# Fitting a minibinder to an HNH endonuclease

The surface this binder covers on a bacterial HNH endonuclease runs from a loop near the N-terminus, across a central patch of loops and a tryptophan-bearing helix, to a helix near the C-terminus.

The target sequence: MSHTRISPALRQAVAERSGHRCSYCQTAESITGSLFTVDHIVPESLGGQTALDNLCLACWECNLLKHDRIIATDPETGATVRLFNPNTQAWREHFSWQMVGLLIVGLTSTGRATVNAIRLNRPALVNARRLWIQIGSHPPQD

The starting minibinder, 73 residues long: MEENYTPEEKELSRAIDEVKEKYLPPDNGHGVTQEDFDKAKAELRKLAARYADVVPRNILIAHALVFMGIEPN

The predicted pose of the binder on its target:
């Protein structure tokens, strides 16, 4: 499989559009001291283009857990639905913060399927959020 | 921000950055493999152990390691 490299200018545009936060778990690059990766919303293996409309910023583990998929199962209904698309959908329409930012809750079938598939409440994230809440650095205000 | 880090904290921060650049480069278009992610975590665990007296004194470094699934001592 051929992979297209991301130019520095394109990577910068993707990061700025994403507010320098992971498009899925909303963790900021700044609080982790890290630069995150670029996610193909439709993976190249499924014909996705390396273009701003198909790219978003994602932390490494969210990118890894999303894998090469665009659909997942809503654990409440059993339905197969599209994963959240950060470039065409609003995060707050599909997810909300619970427990002052400790947990992400899916509000829609897409939201629930995405929380489950990408494990948006995995132990490492919850543990980090607890510490960040304690120092006033989480949740995002917007 | 590193402007107020001690020399030991700067050394650790630079070593962490080198691990991330090696295994988790931000500028490629194909994402992260499980193998590279696991290697990065293993190296970060070694750094956390080597700098065990530094990590608890710098909460930004400690919290960033927790985000990677690495608990401070």
């Amino acid at each position: 499989m051929s992979h297209t490299r991301i130019s520095p200018a394109l990577r910068q545009a993707v990061a700025e559009r994403s507010g320098h936060r992971c498009s899925y778990c909303q963790t900021a690059e700044s609080i982790t001291g890290s630069l995150f990766t670029v996610d193909h919303i439709v993976p190249e293996s499924l014909g996705g283009q390396t273009a701003l409309d198909n790219l978003c910023l994602a932390c490494w583990e969210c990118n890894l857990l999303k894998h090469d998929r665009i659909i997942a199962t809503d654990p409440e209904t059993g339905a197969t639905v599209r994963l959240f698309n950060p470039n065409t959908q609003a995060w707050r329409e599909h997810f909300s913060w619970q427990m002052v930012g400790l947990l992400i809750v899916g509000l829609t079938s897409t939201g629930r399927a995405t929380v489950n598939a990408i494990r948006l409440n995995r132990p490492a994230l919850v543990n980090a959020r607890r510490l960040w809440i304690q120092i006033g650095s989480h949740p995002p205000q917007d | 921000m590193e402007e107020n880090y001690t020399p030991e904290e700067k050394e650790l921060s630079r070593a962490i950055d080198e691990v991330k650049e090696k295994y988790l480069p931000p500028d490629n278009g194909h994402g992260v493999t499980q193998e590279d992610f696991d290697k990065a975590k293993a190296e970060l665990r070694k750094l956390a152990a080597r700098y065990a007296d530094v990590v608890p004194r710098n909460i930004l470094i400690a919290h960033a390691l927790v985000f990677m699934g690495i608990e401070p001592n």

At the outset, binder Asp27 forms a salt bridge with target Arg5. The binder's Leu24, Val32, Phe37 and Met68 gather around target Trp60, while its His63, Val66 and Phe67 meet the target helix carrying Leu131 and Trp132.

A script chooses the substitutions, and each mutant is made from and compared with the best design so far, called the template. Every structure and outcome here reflects a computer model's reading of the interface, and none is a laboratory measurement.

## 1. Ala62 to Tyr

Changing Ala62 to Tyr is predicted to boost binding. The alanine, in the binder's fourth helix, has no steady target contact, whereas tyrosine reaches target Leu131. Covering that hydrophobic side chain probably helps. Elsewhere, binder Pro26 gains target Arg11 and binder Ile59 loses target Ile135. This mutant becomes the template.

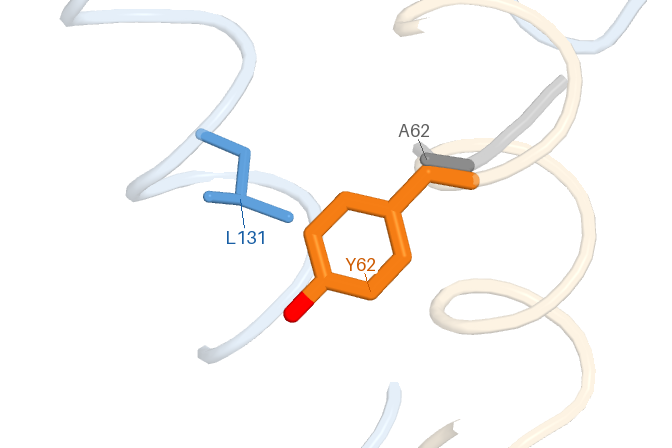
Ala62 to Tyr, with the old side chain in gray, the new one in orange and target Leu131 in blue. Here and below, any dashes link polar atoms that lie close in one sampled model; the text goes by what most predictions agree on, which may be fewer bonds.

## 2. Substitutions at 20, 24, 49 and 60

Together, Lys20 to Leu, Leu24 to Ala, Ala49 to Val and Leu60 to Phe give a much poorer predicted binder. Position 20, in the first helix, keeps touching target Trp60 but loses its hydrogen bond to target Ser34. Loop residue 24 also stays on Trp60, with less surface to offer. Binder positions 49 and 60 make no steady contact, and no single substitution can be blamed.

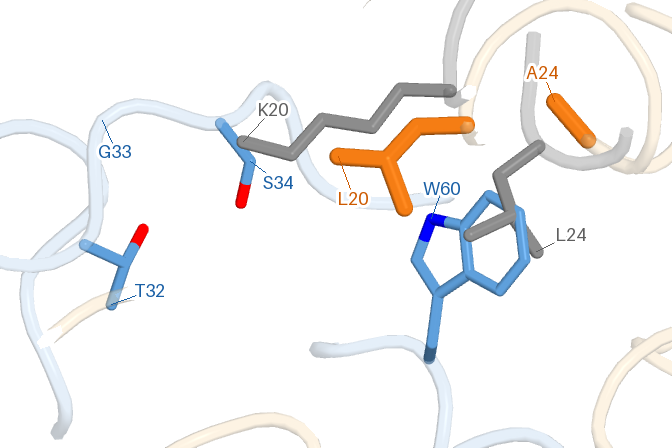
Lys20 to Leu and Leu24 to Ala, with target Ser34 and Trp60.

## 3. Lys20 to Ser

On its own, Lys20 to Ser is predicted to diminish binding sharply. Lysine hydrogen-bonds to target Ser34 and rests against target Trp60. Serine does neither, presumably because it is too short.

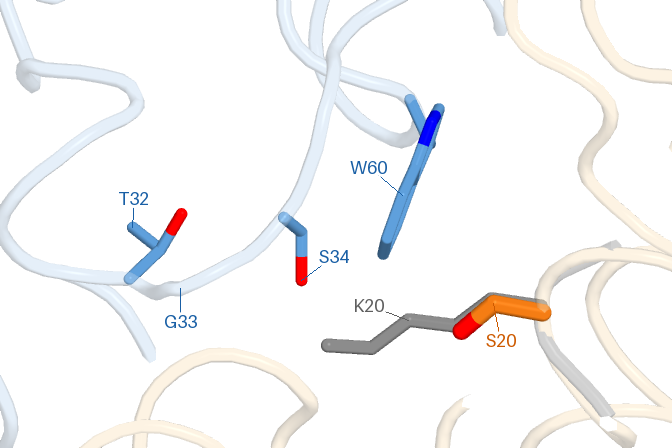
Lys20 to Ser, with target Thr32, Gly33, Ser34 and Trp60.

## 4. Substitutions at 37 and 67

Pairing Phe37 to Asn with Phe67 to Ile makes a far poorer predicted binder. In the second helix, Asn37 keeps target Leu64 but gives up Trp60 and Glu61. Ile67 retains the target's Thr27, Thr32, Phe36 and Cys59 but no longer reaches Leu125, Ala128 or Trp132. The binder shifts, and new polar contacts elsewhere apparently cannot replace the aromatic packing.

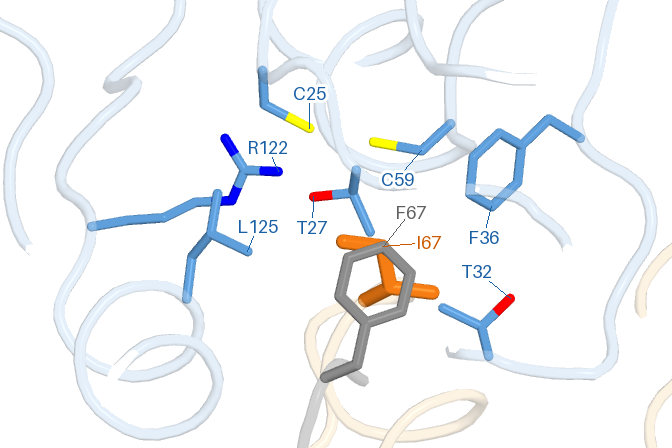
Phe67 to Ile among target Thr27, Thr32, Phe36, Cys59 and Leu125.

## 5. Substitutions at 24 and 37

Leu24 to Phe with Phe37 to Val is predicted to diminish binding greatly. Position 24 still meets target Trp60, while Val37 keeps target Trp60 and Leu64 but loses Glu61. Binder Lys20 also leaves Trp60. Alongside the previous mutant, this suggests that the ring at 37 matters, though neither isolates it.

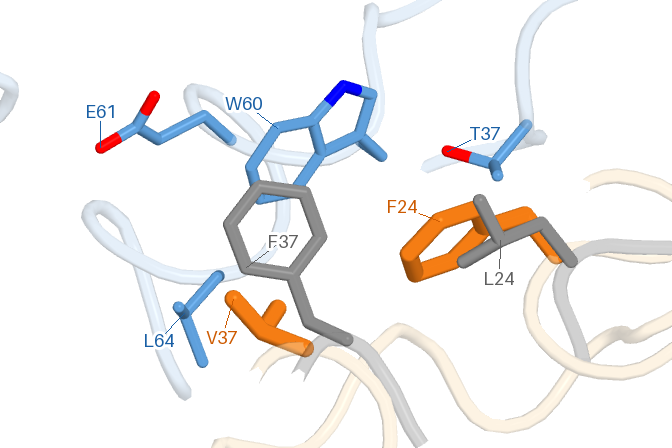
Phe37 to Val and Leu24 to Phe, with target Trp60, Glu61 and Leu64.

## 6. Gly29 to Gln

Switching Gly29 to Gln yields a poorer predicted binder. This loop glycine forms a backbone-to-backbone hydrogen bond with target Thr4, which glutamine trades for a hydrogen bond and packing with target Arg5. Binder Val32 also loses its backbone bond to target Asn63, hinting that the loop sits less well.

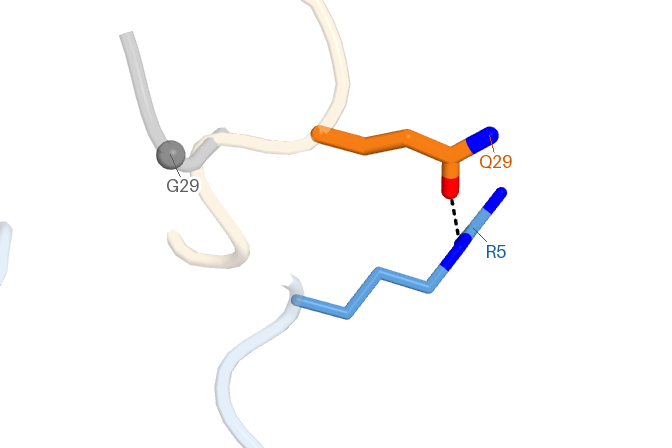
Gly29 to Gln beside target Arg5, with the old binder laid onto the new pose.

## 7. Gly29 to Ile

Gly29 to Ile leaves predicted binding essentially unchanged. Isoleucine preserves the backbone bond to target Thr4, lies against the target's Thr4, Arg5 and Ile6, and adds a backbone hydrogen bond to target His40. A bulky residue evidently fits, but the extra contacts bring no clear gain, so the template keeps glycine.

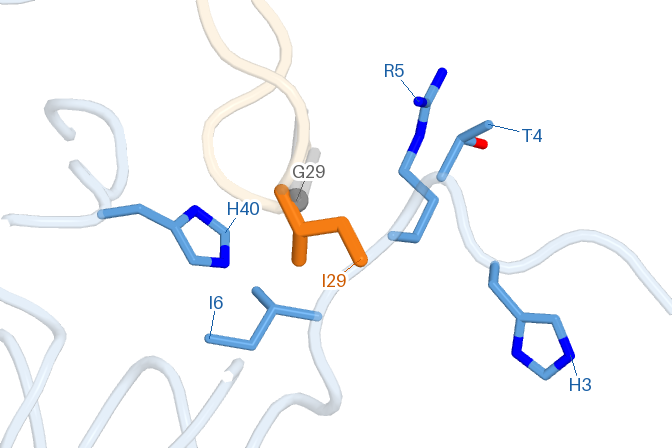
Gly29 to Ile, with target Thr4, Arg5, Ile6 and His40.

## 8. Pro26 to Tyr

The substitution Pro26 to Tyr is predicted to diminish binding. Both residues touch target Arg11 and Leu35, so the contacts do not explain the drop. Proline's restricted backbone may help shape this loop.

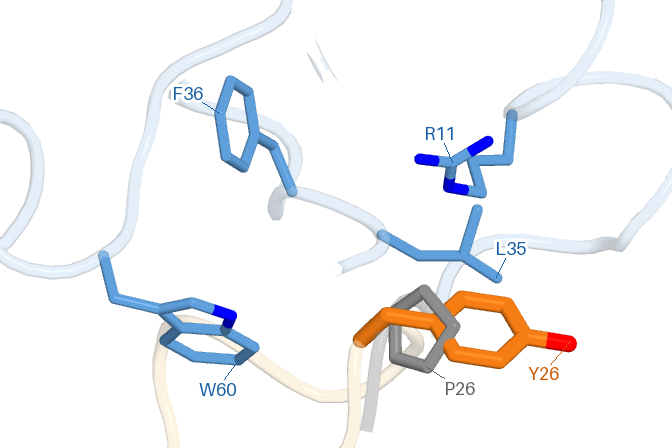
Pro26 to Tyr near target Arg11 and Leu35.

## 9. Substitutions at 24, 26, 31 and 67

Combining Leu24 to Met, Pro26 to Ser, Gly31 to His and Phe67 to His produces a poorer predicted binder. Met24 stays on target Trp60, Ser26 adds a backbone hydrogen bond to target Arg11, and His31 reaches the target's His67 and Asp68. The binder's own new His67 gains target Trp60 but loses Thr27, Phe36, Leu125 and Ala128. A polar ring in this largely hydrophobic pocket is one plausible cost, and losing the proline is another.

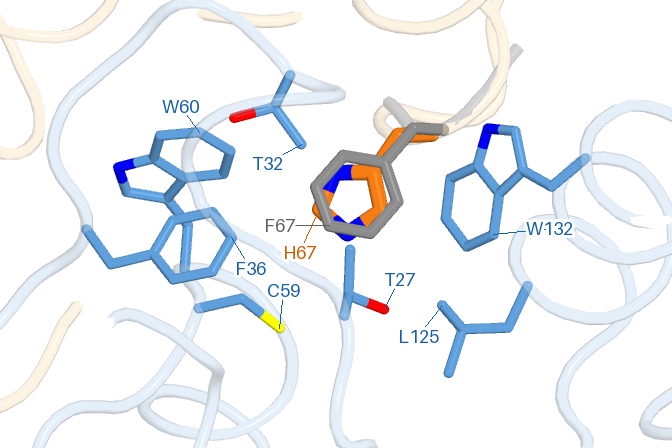
Phe67 to His among target Thr32, Phe36, Cys59, Trp60 and Trp132.

## 10. Substitutions at 17, 20, 29 and 30

As a set, Asp17 to Arg, Lys20 to Leu, Gly29 to Ser and His30 to Asp are predicted to boost binding. In the first helix, Arg17 reaches target Gly33 where aspartate had no steady partner. Leu20 gives up lysine's hydrogen bond but nestles against target Thr32, Ser34 and Trp60.

In the loop, Ser29 hydrogen-bonds to the backbone of target Thr4 and, through its own backbone, to target His40. Asp30 stays on target His3 but sits near the like charge of target Glu44, a possible penalty. The credit cannot be divided, and all four enter the template.

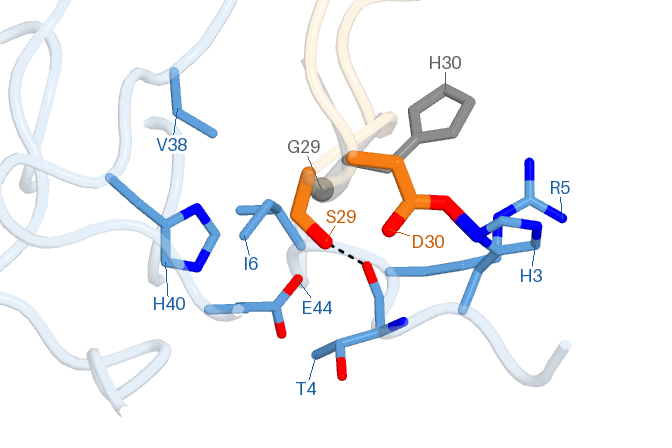
Gly29 to Ser and His30 to Asp, with target His3, Thr4, His40 and Glu44.

## 11. Substitutions at 17, 29, 60 and 72

The mutant carrying Arg17 to Asp, Ser29 to Ala, Leu60 to Arg and Pro72 to Leu is a poorer predicted binder. Asp17 only grazes target Gly33, and Ala29 swaps serine's hydrogen bonds for contact with target Thr37. Binder Leu20 also loses target Thr32, Ser34 and Trp60. Neither Arg60 nor Leu72 steadily touches the target, making 17 and 29 the likelier causes.

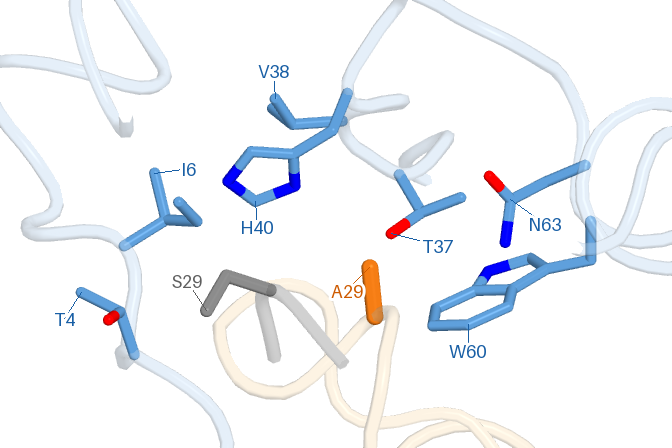
Ser29 to Ala, with target Thr4, Thr37 and His40.

## 12. Substitutions at 24, 30, 34 and 51

Leu24 to Ala, Asp30 to His, Gln34 to Arg and Tyr51 to Phe are together predicted to diminish binding severely. Ala24 and Arg34 keep their respective target partners, Trp60 and Leu64, and position 51 has none. His30 removes the charge conflict and moves from target His3 to Ser2. Meanwhile, binder Arg17 and Leu20 let go of the target's Thr32–Ser34 loop. Ala24, shared with mutant 2, is a suspect but is never tested alone.

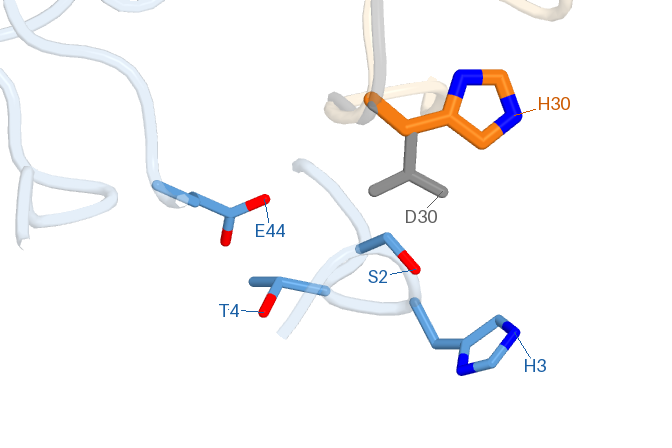
Asp30 to His, with target Ser2, His3 and Glu44.

## 13. Substitutions at 28 and 32

With Asn28 to Tyr and Val32 to Ala, the design becomes a much poorer predicted binder. Tyr28 settles against target His3, Thr4 and Arg5, where asparagine made only glancing contacts. Ala32 keeps target Trp60 but loses Leu64 and Asn63, including the backbone hydrogen bond. Binder Arg17 and Leu20 shed contacts too, so the loop may be gaining partners at the expense of the central patch.

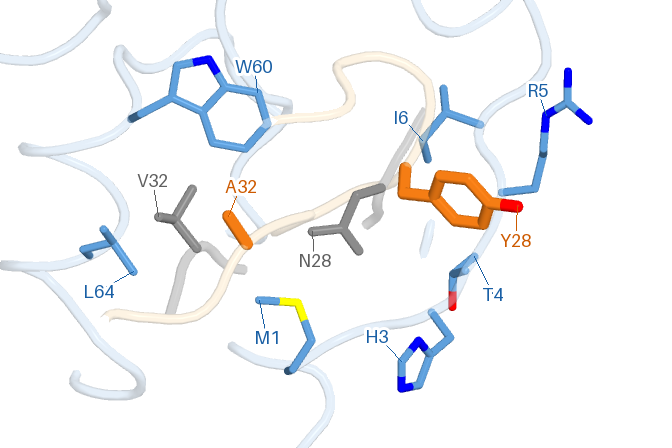
Asn28 to Tyr and Val32 to Ala, with target His3, Thr4, Arg5, Trp60 and Leu64.

## 14. Substitutions at 30 and 37

Asp30 to Leu plus Phe37 to Gln is predicted to diminish binding steeply. The binder cannot be placed reliably, so its new contacts are unknown. Removing the ring that lay on target Trp60, Glu61 and Leu64 probably outweighs any relief of repulsion near target Glu44.

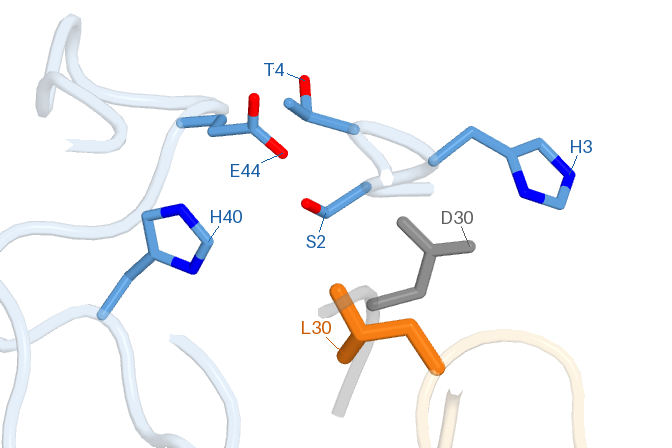
Asp30 to Leu, with target His3, His40 and Glu44.

## 15. Arg17 to Asn

Arg17 to Asn alone makes a far poorer predicted binder. The shorter side chain hardly reaches target Gly33. Binder Leu20 loses target Thr32 and Ser34, and binder Phe67 loses target Ile31. In this template, arginine seems to help seat its neighbours against that target loop.

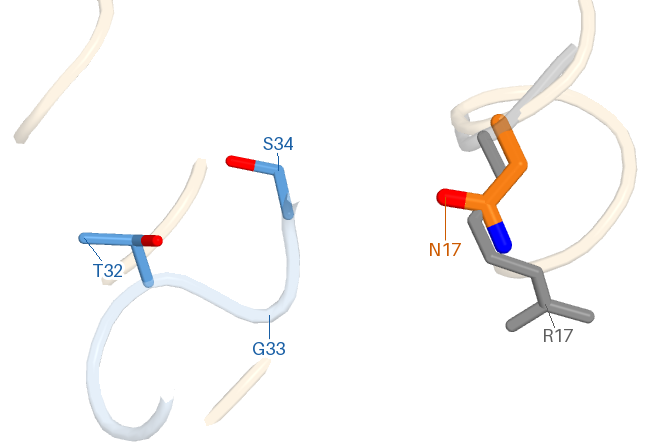
Arg17 to Asn beside target Thr32, Gly33 and Ser34.

## 16. Substitutions at 56 and 60

Pro56 to Lys with Leu60 to Arg is predicted to boost binding. Position 56, in the third helix, has no steady target contact before or after, and position 60 only brushes target Ile31 either way. Binder Val32 gains target Thr37, while binder Pro26 loses target Arg11. These contacts offer little explanation, and the effect may lie in the binder's own fold. Both substitutions join the template.

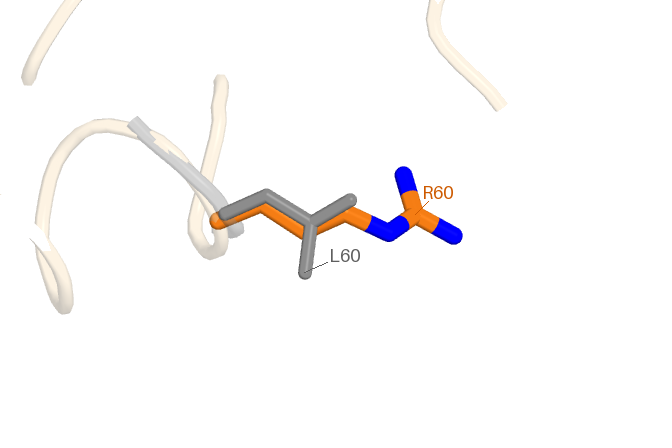
Leu60 to Arg, with no target residue close enough to be drawn.

## 17. Asp27 to Glu

Lengthening Asp27 to Glu gives a poorer predicted binder. The salt bridge to target Arg5 and backbone bond to target Ile6 both survive. Although some contacts appear elsewhere, binder Ser29 loses target Thr4 and Ile6, and binder Leu20 leaves target Trp60. The extra methylene may nudge the loop out of position.

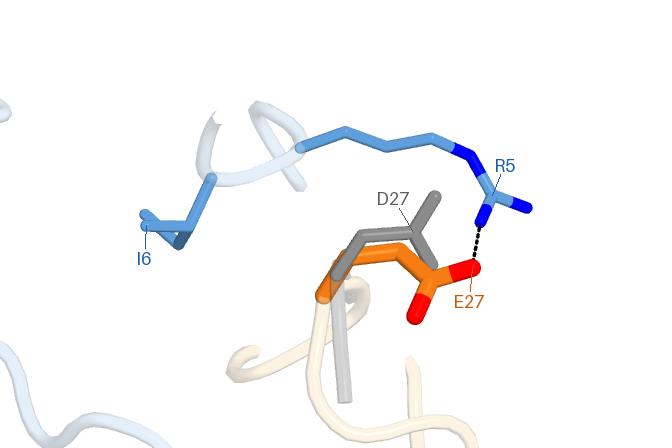
Asp27 to Glu beside target Arg5 and Ile6.

## What this target wants

The best design is mutant 16, a far better predicted binder than the start. It carries Asp17 to Arg, Lys20 to Leu, Gly29 to Ser, His30 to Asp, Pro56 to Lys, Leu60 to Arg and Ala62 to Tyr.

Its sequence: MEENYTPEEKELSRAIREVLEKYLPPDNSDGVTQEDFDKAKAELRKLAARYADVVKRNIRIYHALVFMGIEPN

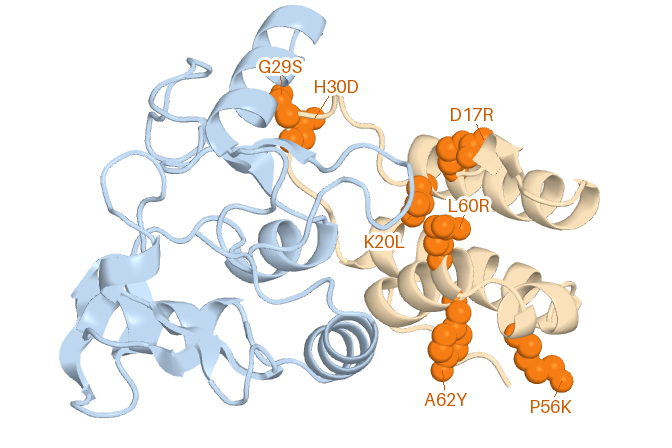
The final complex, with the target in pale blue, the binder in pale orange and side chains changed from the start as orange spheres.

The predictions favor a hydrophobic collar around target Trp60, built from binder Leu20, Leu24, Val32, Phe37 and Met68. They also favor aromatic rings on the fourth helix, with Phe67 in the pocket lined by target Phe36, Leu125 and Trp132, and Tyr62 on target Leu131. The evidence for binder positions 24, 32, 37 and 67 comes only from combined substitutions, and Met68 is never varied.

At the edges, the favored binder has a long Arg17 alongside Leu20, a rigid Pro26, a short acidic Asp27 facing target Arg5, and a residue at 29 that keeps a hydrogen bond to the backbone of target Thr4. The predictions argue against shrinking the collar, making either interface phenylalanine smaller or polar, and adding loop contacts that displace existing ones.